Substitutions in an antibody Fv modelled against a BLUF domain-containing protein

The starting design is an antibody Fv set against a BLUF domain-containing protein from Gammaproteobacteria, with both chains contributing to the interface. All structures and binding effects described here are computed, and however plausible, none has been measured.

Target: MPLRAVAYASEATSGLSMDHVDDLARAAARFNFEAGVTGVLLYDGLRFLQYIEGPEDSINVVYSRILSARSHCEVIELGRGRVSGRFFPYWSMRLLWVDDSEIRSVARSNWDGLSRGGALRQLSLVVAPHLG

Starting design: VH: QVQLQQSDAELVKPGASVKISCKASGYTYTFFFIHWVKQKPEQGLEWIGYINIYTGVTKYNEKFKGKATLTADKSSSTAYMQLNSLTSEDSAVYFCKMSRFGYWGQGTTLTVSS VL: DIVMTQSQKFMSTSLGNRVSVTCKASQNIYDDLAWFQQKPGQSPKTLIYSATSRASGVPDRFTGSGSGTDFTLTINNVQSEDLAEYFCQQDFIYPHTFGGGTKLEIK

Predicted structure:
Amino acid sequence: MPLRAVAYASEATSGLSMDHVDDLARAAARFNFEAGVTGVLLYDGLRFLQYIEGPEDSINVVYSRILSARSHCEVIELGRGRVSGRFFPYWSMRLLWVDDSEIRSVARSNWDGLSRGGALRQLSLVVAPHLG
Amino acid sequence: QVQLQQSDAELVKPGASVKISCKASGYTYTFFFIHWVKQKPEQGLEWIGYINIYTGVTKYNEKFKGKATLTADKSSSTAYMQLNSLTSEDSAVYFCKMSRFGYWGQGTTLTVSS
Amino acid sequence: DIVMTQSQKFMSTSLGNRVSVTCKASQNIYDDLAWFQQKPGQSPKTLIYSATSRASGVPDRFTGSGSGTDFTLTINNVQSEDLAEYFCQQDFIYPHTFGGGTKLEIK
């Protein structure tokens, strides 16, 4: 079955507490698990950047819910397309708290063609130090 | 309303260690990356590193590895920087700051004197 | 490490004038540049982030411009309270590095 991926950046709703963001991520992880979707969610206190991967129907459903979520606004799609395998097969959604310069480095990467543009490599480099 | 309150000035002898605190307060969400900056007269400003108060993840300027150790207490929203094996070159004002939006602590003056 | 150069260490001007403080990066840093104001005996205050965005509470007479390697902080209608040192900083690549500063004196 072919895998699809989408990445986006957005602005977090003002006033979200750390506990609220953790709860949102856990709820997303439960939904994504049932949908067969894996990915990571970066948060720097003001902005989100998310990468999700999975079956096309599942990605469409999950991304539709993301676009309607009240936890953020100003969603900018960074890229979407086919992927030959999962980059982050370990988590239905892993929340990582990153520095603002780190989220900018990923957002600024070349997302054209997903893996061809180097953006997923840069994302992996940012993710690795925050795994504990 | 976000504030960064640093500990008081320190006067210490060469070879000692010191631990400077930076307490974050305010009713905003996450302020989770605290950066540390050294300022010496005539030498300007140097970035020391950051710590994520929530996760404990750190990153250091290579120049300060071994000199500075960053820690945090999540429950009190306080970041700490310990400076070891102090010399006169460590005499400076040390600031904590948030990653973005211009929140700086008031500074902590460290004087290393025999 | 990225070297940030402020070629003018000292500048003098009169009230109401327009002054420009320059900053040059040793490589492309996109718009990942901040400007700080530091008055004698005080901590730095952020004026500009992302090269052009004013921080909260900063008067519109402060403007940032530039991208890539060449950046400018412009102060229009200079006021007596603008007596300070001005620093740039890149936040593109770790370690984040600062310019050497430009001291503004008002005649």

Heavy- and light-chain residues carry the prefixes H: and L:, and target residues have none. Numbering is sequential along each chain and follows no antibody scheme. CDR-H1 and CDR-H2 cover Met18, Trp97 and their surroundings, while CDR-H3 reaches Leu46 and Asp100. Side chains from both chains hydrogen-bond to Asp99, and light-chain aspartates pair with the helical residues Arg104 and Arg108. Each mutant is built on and compared with the reference, the best design up to that point.

(1) H:Phe101Gly removes a CDR-H3 ring that rests against Leu46. Predicted affinity is essentially unchanged, and the reference stands. Glycine makes no stable contact, and H:Tyr29 loses touch with Gly45, so these interactions appear to contribute little on balance.

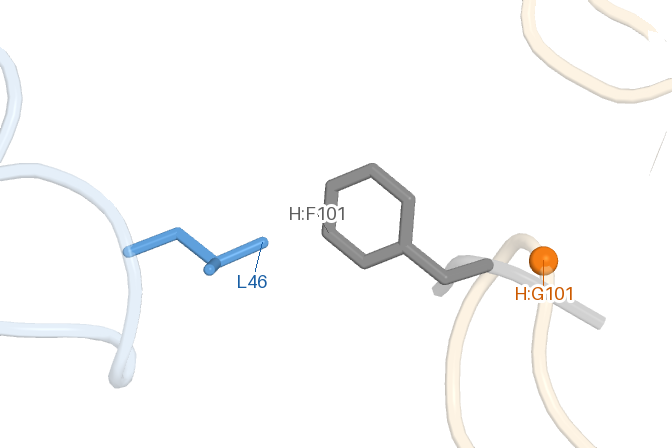
H:Phe101Gly beside Leu46, with the old side chain in gray, the new residue in orange and the target in blue. The close-ups each come from a single predicted structure, whose polar contacts are dashed; the text counts only contacts that most of the models share.

(2) H:Tyr29Ser replaces a CDR-H1 tyrosine lying against Gly45 and Leu46. The mutant outperforms the reference in silico and takes its place. Serine only grazes Gly45, while H:Tyr50 gains packing against Glu102. A smaller residue may let the Fv settle more comfortably against the target.

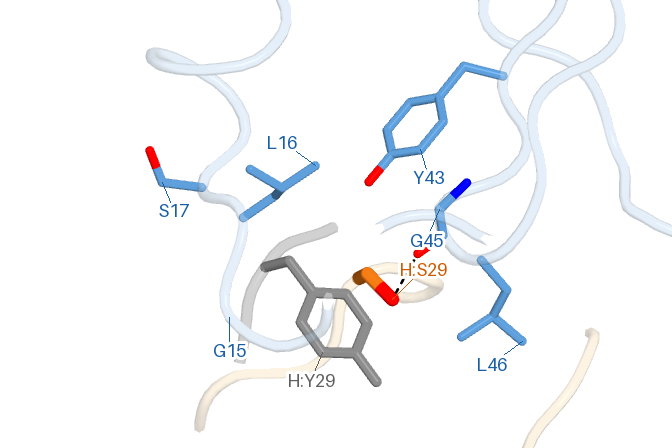
H:Tyr29Ser with Tyr43, Gly45, Leu46 and nearby target residues.

(3) H:Phe33Ile alters the CDR-H1 residue spanning Trp97, Val98 and Asp99. The calculation favors the substitution, which is carried forward. Isoleucine keeps the Val98 and Asp99 contacts but gives up Trp97. Its compact, branched shape may fit this stretch better, although the contacts alone do not explain the gain.

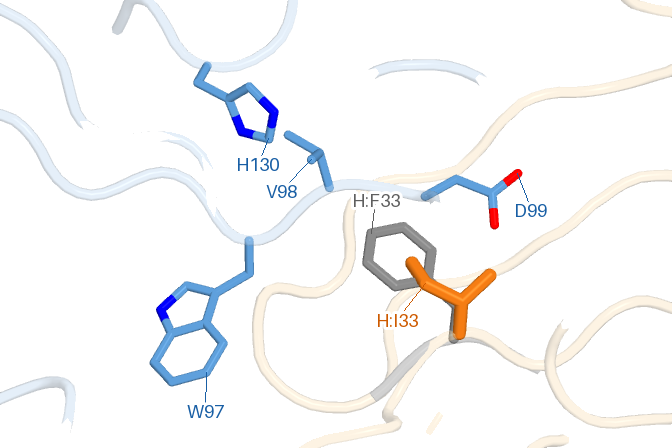
H:Phe33Ile with Trp97, Val98, Asp99 and His130.

(4) H:Tyr50Lys exchanges a CDR-H2 tyrosine that packs against Asp99 and Glu102 and hydrogen-bonds to the latter. Predicted affinity is much lower. Lysine forms a salt bridge with Glu102, but the ring's packing disappears, as do hydrogen bonds from L:Tyr94 and L:His96 to Ser101. An ion pair seems a poor substitute for a ring that may also support the neighboring light-chain contacts.

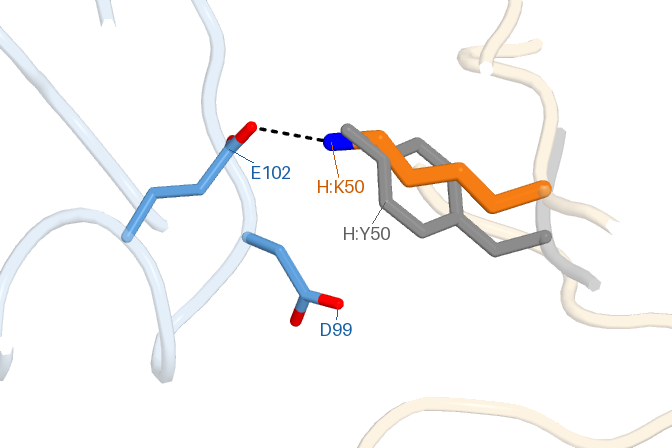
H:Tyr50Lys with Asp99 and Glu102.

(5) H:Arg100Pro changes a CDR-H3 arginine that forms a salt bridge with Asp100 and lies against Arg104, despite their like charges. This mutant underperforms in silico. Proline instead touches Leu46 and Asp100. It lacks arginine's reach and charge and constrains the backbone, any of which could contribute.

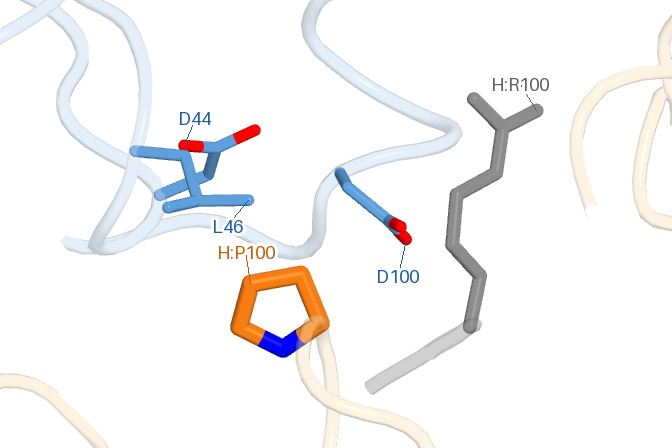
H:Arg100Pro with Asp44, Leu46 and Asp100, the old binder superposed on the new pose.

(6) H:Phe32Glu puts an acid in place of the CDR-H1 ring that contacts Met18. It is strongly disfavored by the calculation. Glutamate finds no stable partner, probably because a carboxylate prefers water to the nonpolar surface that the ring covers.

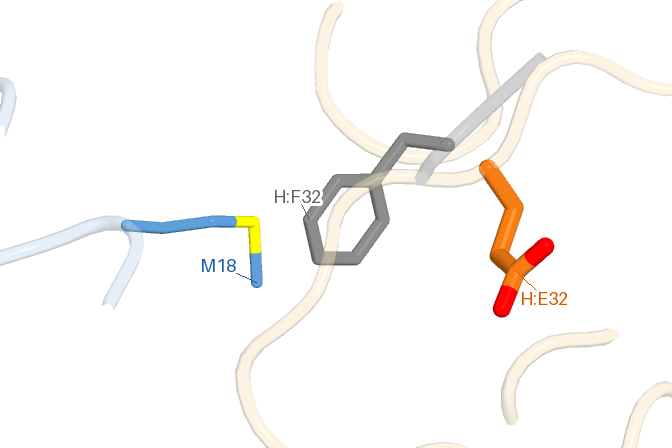
H:Phe32Glu beside Met18.

(7) H:Phe101Gly again removes the ring on Leu46, now from a reference carrying H:Tyr29Ser and H:Phe33Ile. Predicted affinity is higher, and the mutant becomes the reference. As in mutant 1, glycine has no lasting target contact. The extra room or loop flexibility may help only alongside the earlier substitutions, but the contacts leave the difference unexplained.

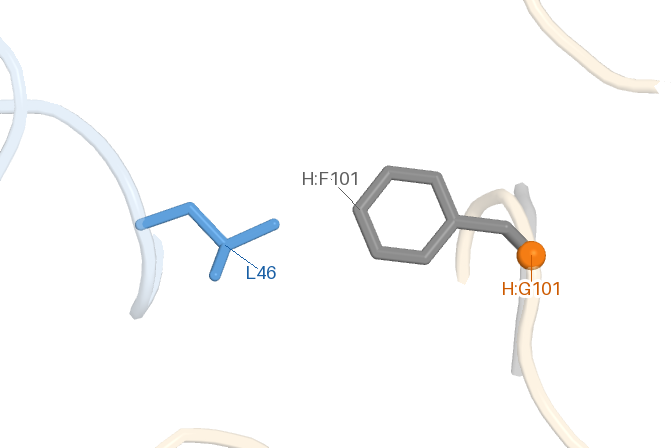
H:Phe101Gly beside Leu46.

(8) H:Tyr54Arg replaces a CDR-H2 tyrosine that packs against Met18 and Trp97 and hydrogen-bonds to Asp22. The calculation shows no clear preference, so tyrosine stays. Arginine preserves both packing contacts and forms a salt bridge with Asp22. Both residues offer a flat surface and a hydrogen-bond donor, which may explain their equivalence.

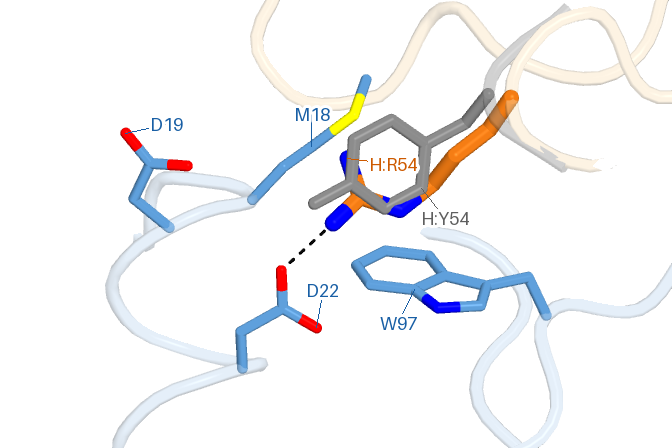
H:Tyr54Arg with Met18, Asp19, Asp22 and Trp97.

(9) H:Ser99Asp changes a CDR-H3 serine that, in the current reference, hydrogen-bonds to the target's Asp99. The mutant underperforms badly in silico. The bond is lost, and the new carboxylate presses against Asp100. Trading a donor for a negative charge beside two target acids probably introduces repulsion.

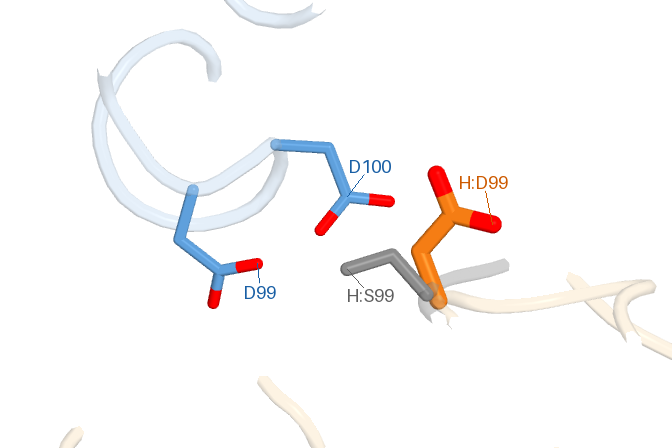
H:Ser99Asp with the target's Asp99 and Asp100.

(10) H:Asn52Tyr enlarges a CDR-H2 residue that hydrogen-bonds to the backbone of Trp97. Predicted affinity falls sharply. Tyrosine packs against Trp97 without that bond, and H:Arg100 gains contact with Asp100. However, H:Phe32 leaves Tyr43, H:Tyr50 leaves Asp99, and H:Tyr54 loses its bond to Asp22. The ring seems too bulky for the site and likely displaces its neighbors.

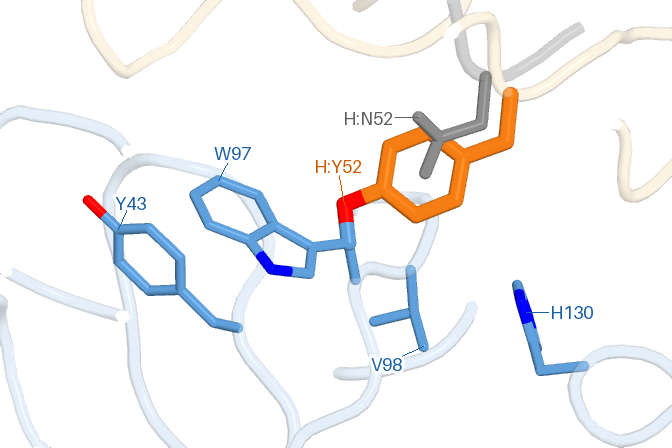
H:Asn52Tyr with Tyr43, Trp97, Val98 and His130.

(11) H:Phe32Met substitutes a flexible hydrophobic chain for the ring, which in this reference contacts Met18, Tyr43, Asp44, Gly45 and Trp97. The calculation disfavors it by a wide margin. Methionine retains only Met18 and Trp97, and H:Thr30 loses its contact with Gly45. The site apparently needs the breadth and rigidity of a ring as well as hydrophobicity.

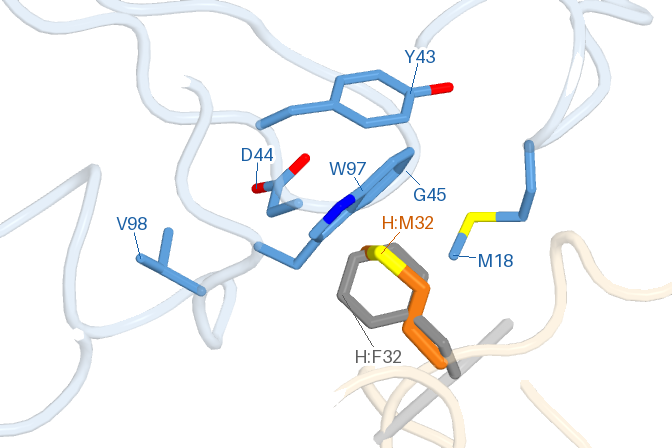
H:Phe32Met with Met18, Tyr43, Asp44, Gly45 and Trp97.

(12) H:Arg100Gln neutralizes the arginine, which still lies against Arg104 but no longer pairs with Asp100. Predicted affinity is lower. Glutamine hydrogen-bonds to Arg47, packs against Asp100 and makes a backbone hydrogen bond with it. Like proline, it gives up the Arg104 contact, suggesting that arginine's long reach or its charge near this acidic loop outweighs the like-charge repulsion.

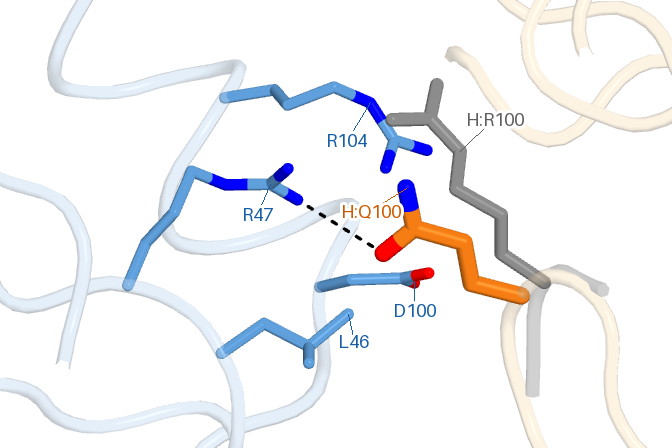
H:Arg100Gln with Leu46, Arg47, Asp100 and Arg104.

(13) L:Asp32Phe replaces a CDR-L1 aspartate that touches Arg104 and forms salt bridges with both Arg104 and Arg108. The substitution is disfavored by the calculation. Phenylalanine lies against Arg104, Ser105 and Arg108, while L:Asp91 loses its backbone hydrogen bond with Arg104 and H:Arg100 shifts from Arg104 to Asp44 and Leu46. Broader packing does not appear to repay the lost charge pairing.

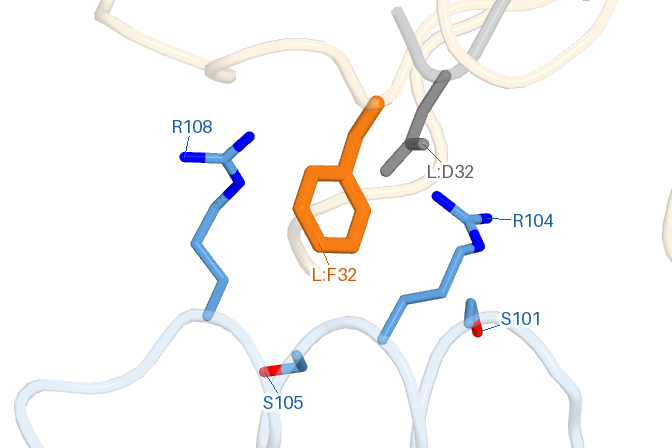
L:Asp32Phe with Ser101, Arg104, Ser105 and Arg108.

(14) H:Phe32Leu places a branched aliphatic residue where the ring sits among Met18, Tyr43, Asp44, Gly45 and Trp97. Relative to the reference, predicted affinity is far lower. Leucine holds none of these contacts stably. Together with glutamate and methionine, it points to a need for aromatic shape at this position.

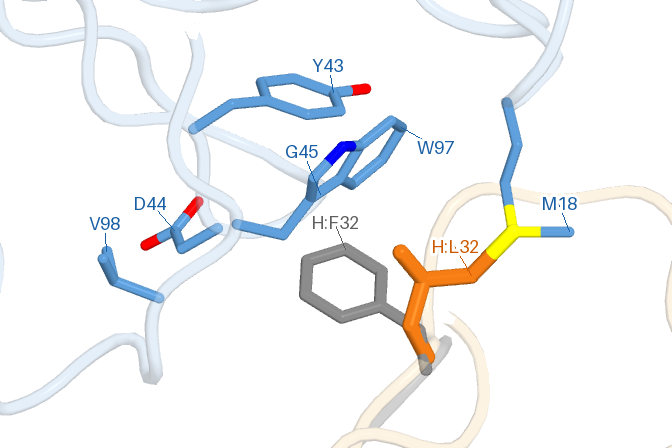
H:Phe32Leu with Met18, Tyr43, Asp44, Gly45 and Trp97.

(15) L:His96Ser shortens the CDR-L3 histidine that hydrogen-bonds to Ser101. In silico, the mutant underperforms. Serine makes no persistent contact, and H:Arg100 moves from Arg104 onto Leu46 and Asp100. Although serine can form hydrogen bonds, it is probably too short to reach Ser101.

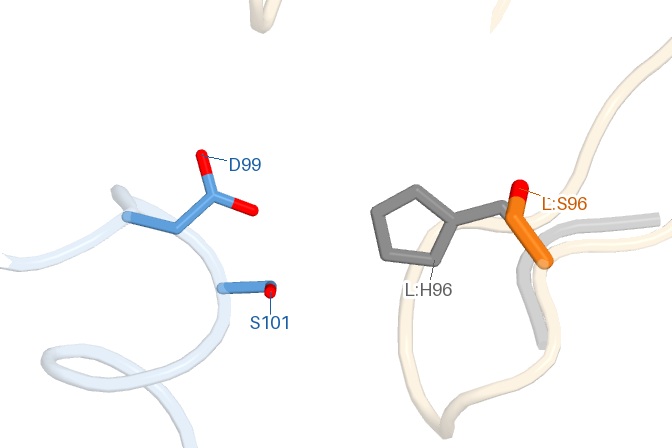
L:His96Ser with Asp99 and Ser101.

(16) L:Asp32Asn removes the charge, while preserving the size, of the aspartate paired with Arg104 and Arg108. The calculation disfavors the amide. A hydrogen bond to Arg104 replaces the salt bridges, and new packing of L:Phe92 against Ser105 and Arg108 does not compensate. Since phenylalanine also underperforms, negative charge is probably what this position supplies.

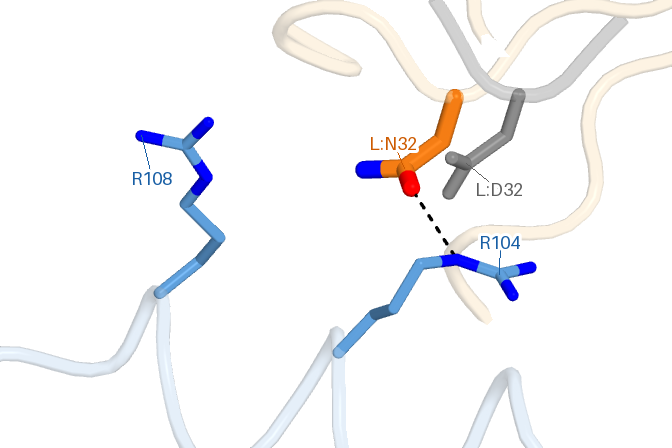
L:Asp32Asn with Arg104 and Arg108.

(17) L:His96Tyr puts a longer aromatic residue in place of the histidine bonded to Ser101. Predicted affinity is markedly lower. Tyrosine packs against Ser101 and hydrogen-bonds to both it and Asp99, but L:Tyr94 loses its own bond to Asp99 and H:Tyr50 loses packing against Glu102. Tyrosine likely crowds its neighbors, whereas histidine reaches Ser101 without disturbing them.

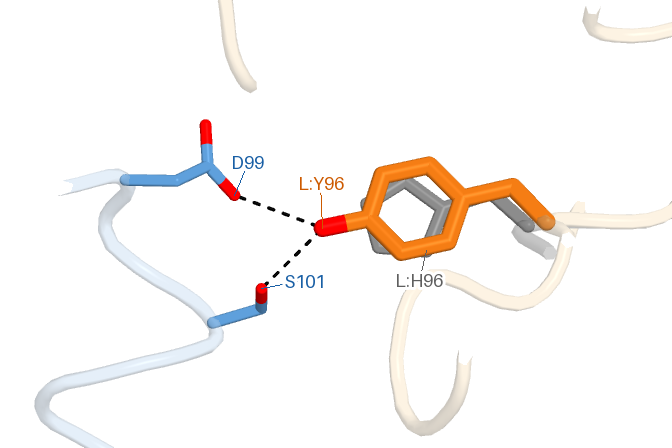
L:His96Tyr with Asp99 and Ser101.

The best design overall is mutant 7, combining H:Tyr29Ser, H:Phe33Ile and H:Phe101Gly. It far outperforms the starting design in silico, and its interface is predicted with confidence.

Best design: VH: QVQLQQSDAELVKPGASVKISCKASGYTSTFFIIHWVKQKPEQGLEWIGYINIYTGVTKYNEKFKGKATLTADKSSSTAYMQLNSLTSEDSAVYFCKMSRGGYWGQGTTLTVSS VL: DIVMTQSQKFMSTSLGNRVSVTCKASQNIYDDLAWFQQKPGQSPKTLIYSATSRASGVPDRFTGSGSGTDFTLTINNVQSEDLAEYFCQQDFIYPHTFGGGTKLEIK

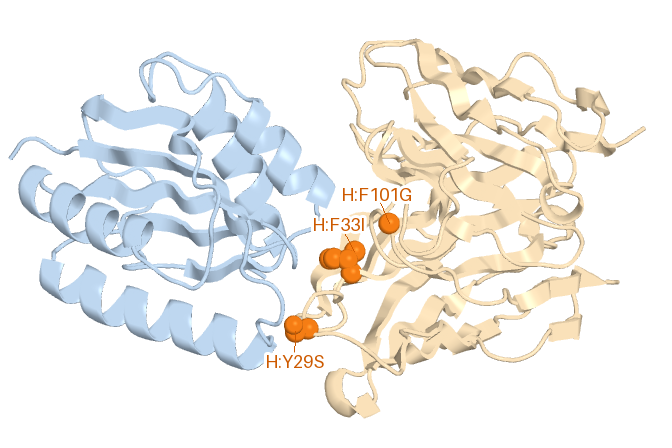
The final complex, with the target in pale blue, the binder in pale orange and the substituted residues as orange spheres.

Against this target, the predictions favor an aromatic ring at H:32, filling the patch formed by Met18, Tyr43, Asp44, Gly45 and Trp97. Around the stretch from Trp97 to Glu102 they favor closely fitted hydrogen-bonding residues: H:Asn52 for the Trp97 backbone, H:Ser99 for Asp99, H:Tyr50 for Glu102 and L:His96 for Ser101. Arg104 and Arg108 are best met by a negative charge at L:32. Arginine is preferred at H:100, and either tyrosine or arginine serves at H:54, facing Asp22.

Less bulk is favored at H:29 and H:33 and, with those substitutions in place, at H:101. The calculations argue against an added acid beside the target's Asp99 and Asp100, a nonaromatic residue at H:32, loss of the H:50 ring, and enlargement of H:52 or L:96. New contacts at one position tend not to raise predicted affinity when they cost the neighboring residues theirs.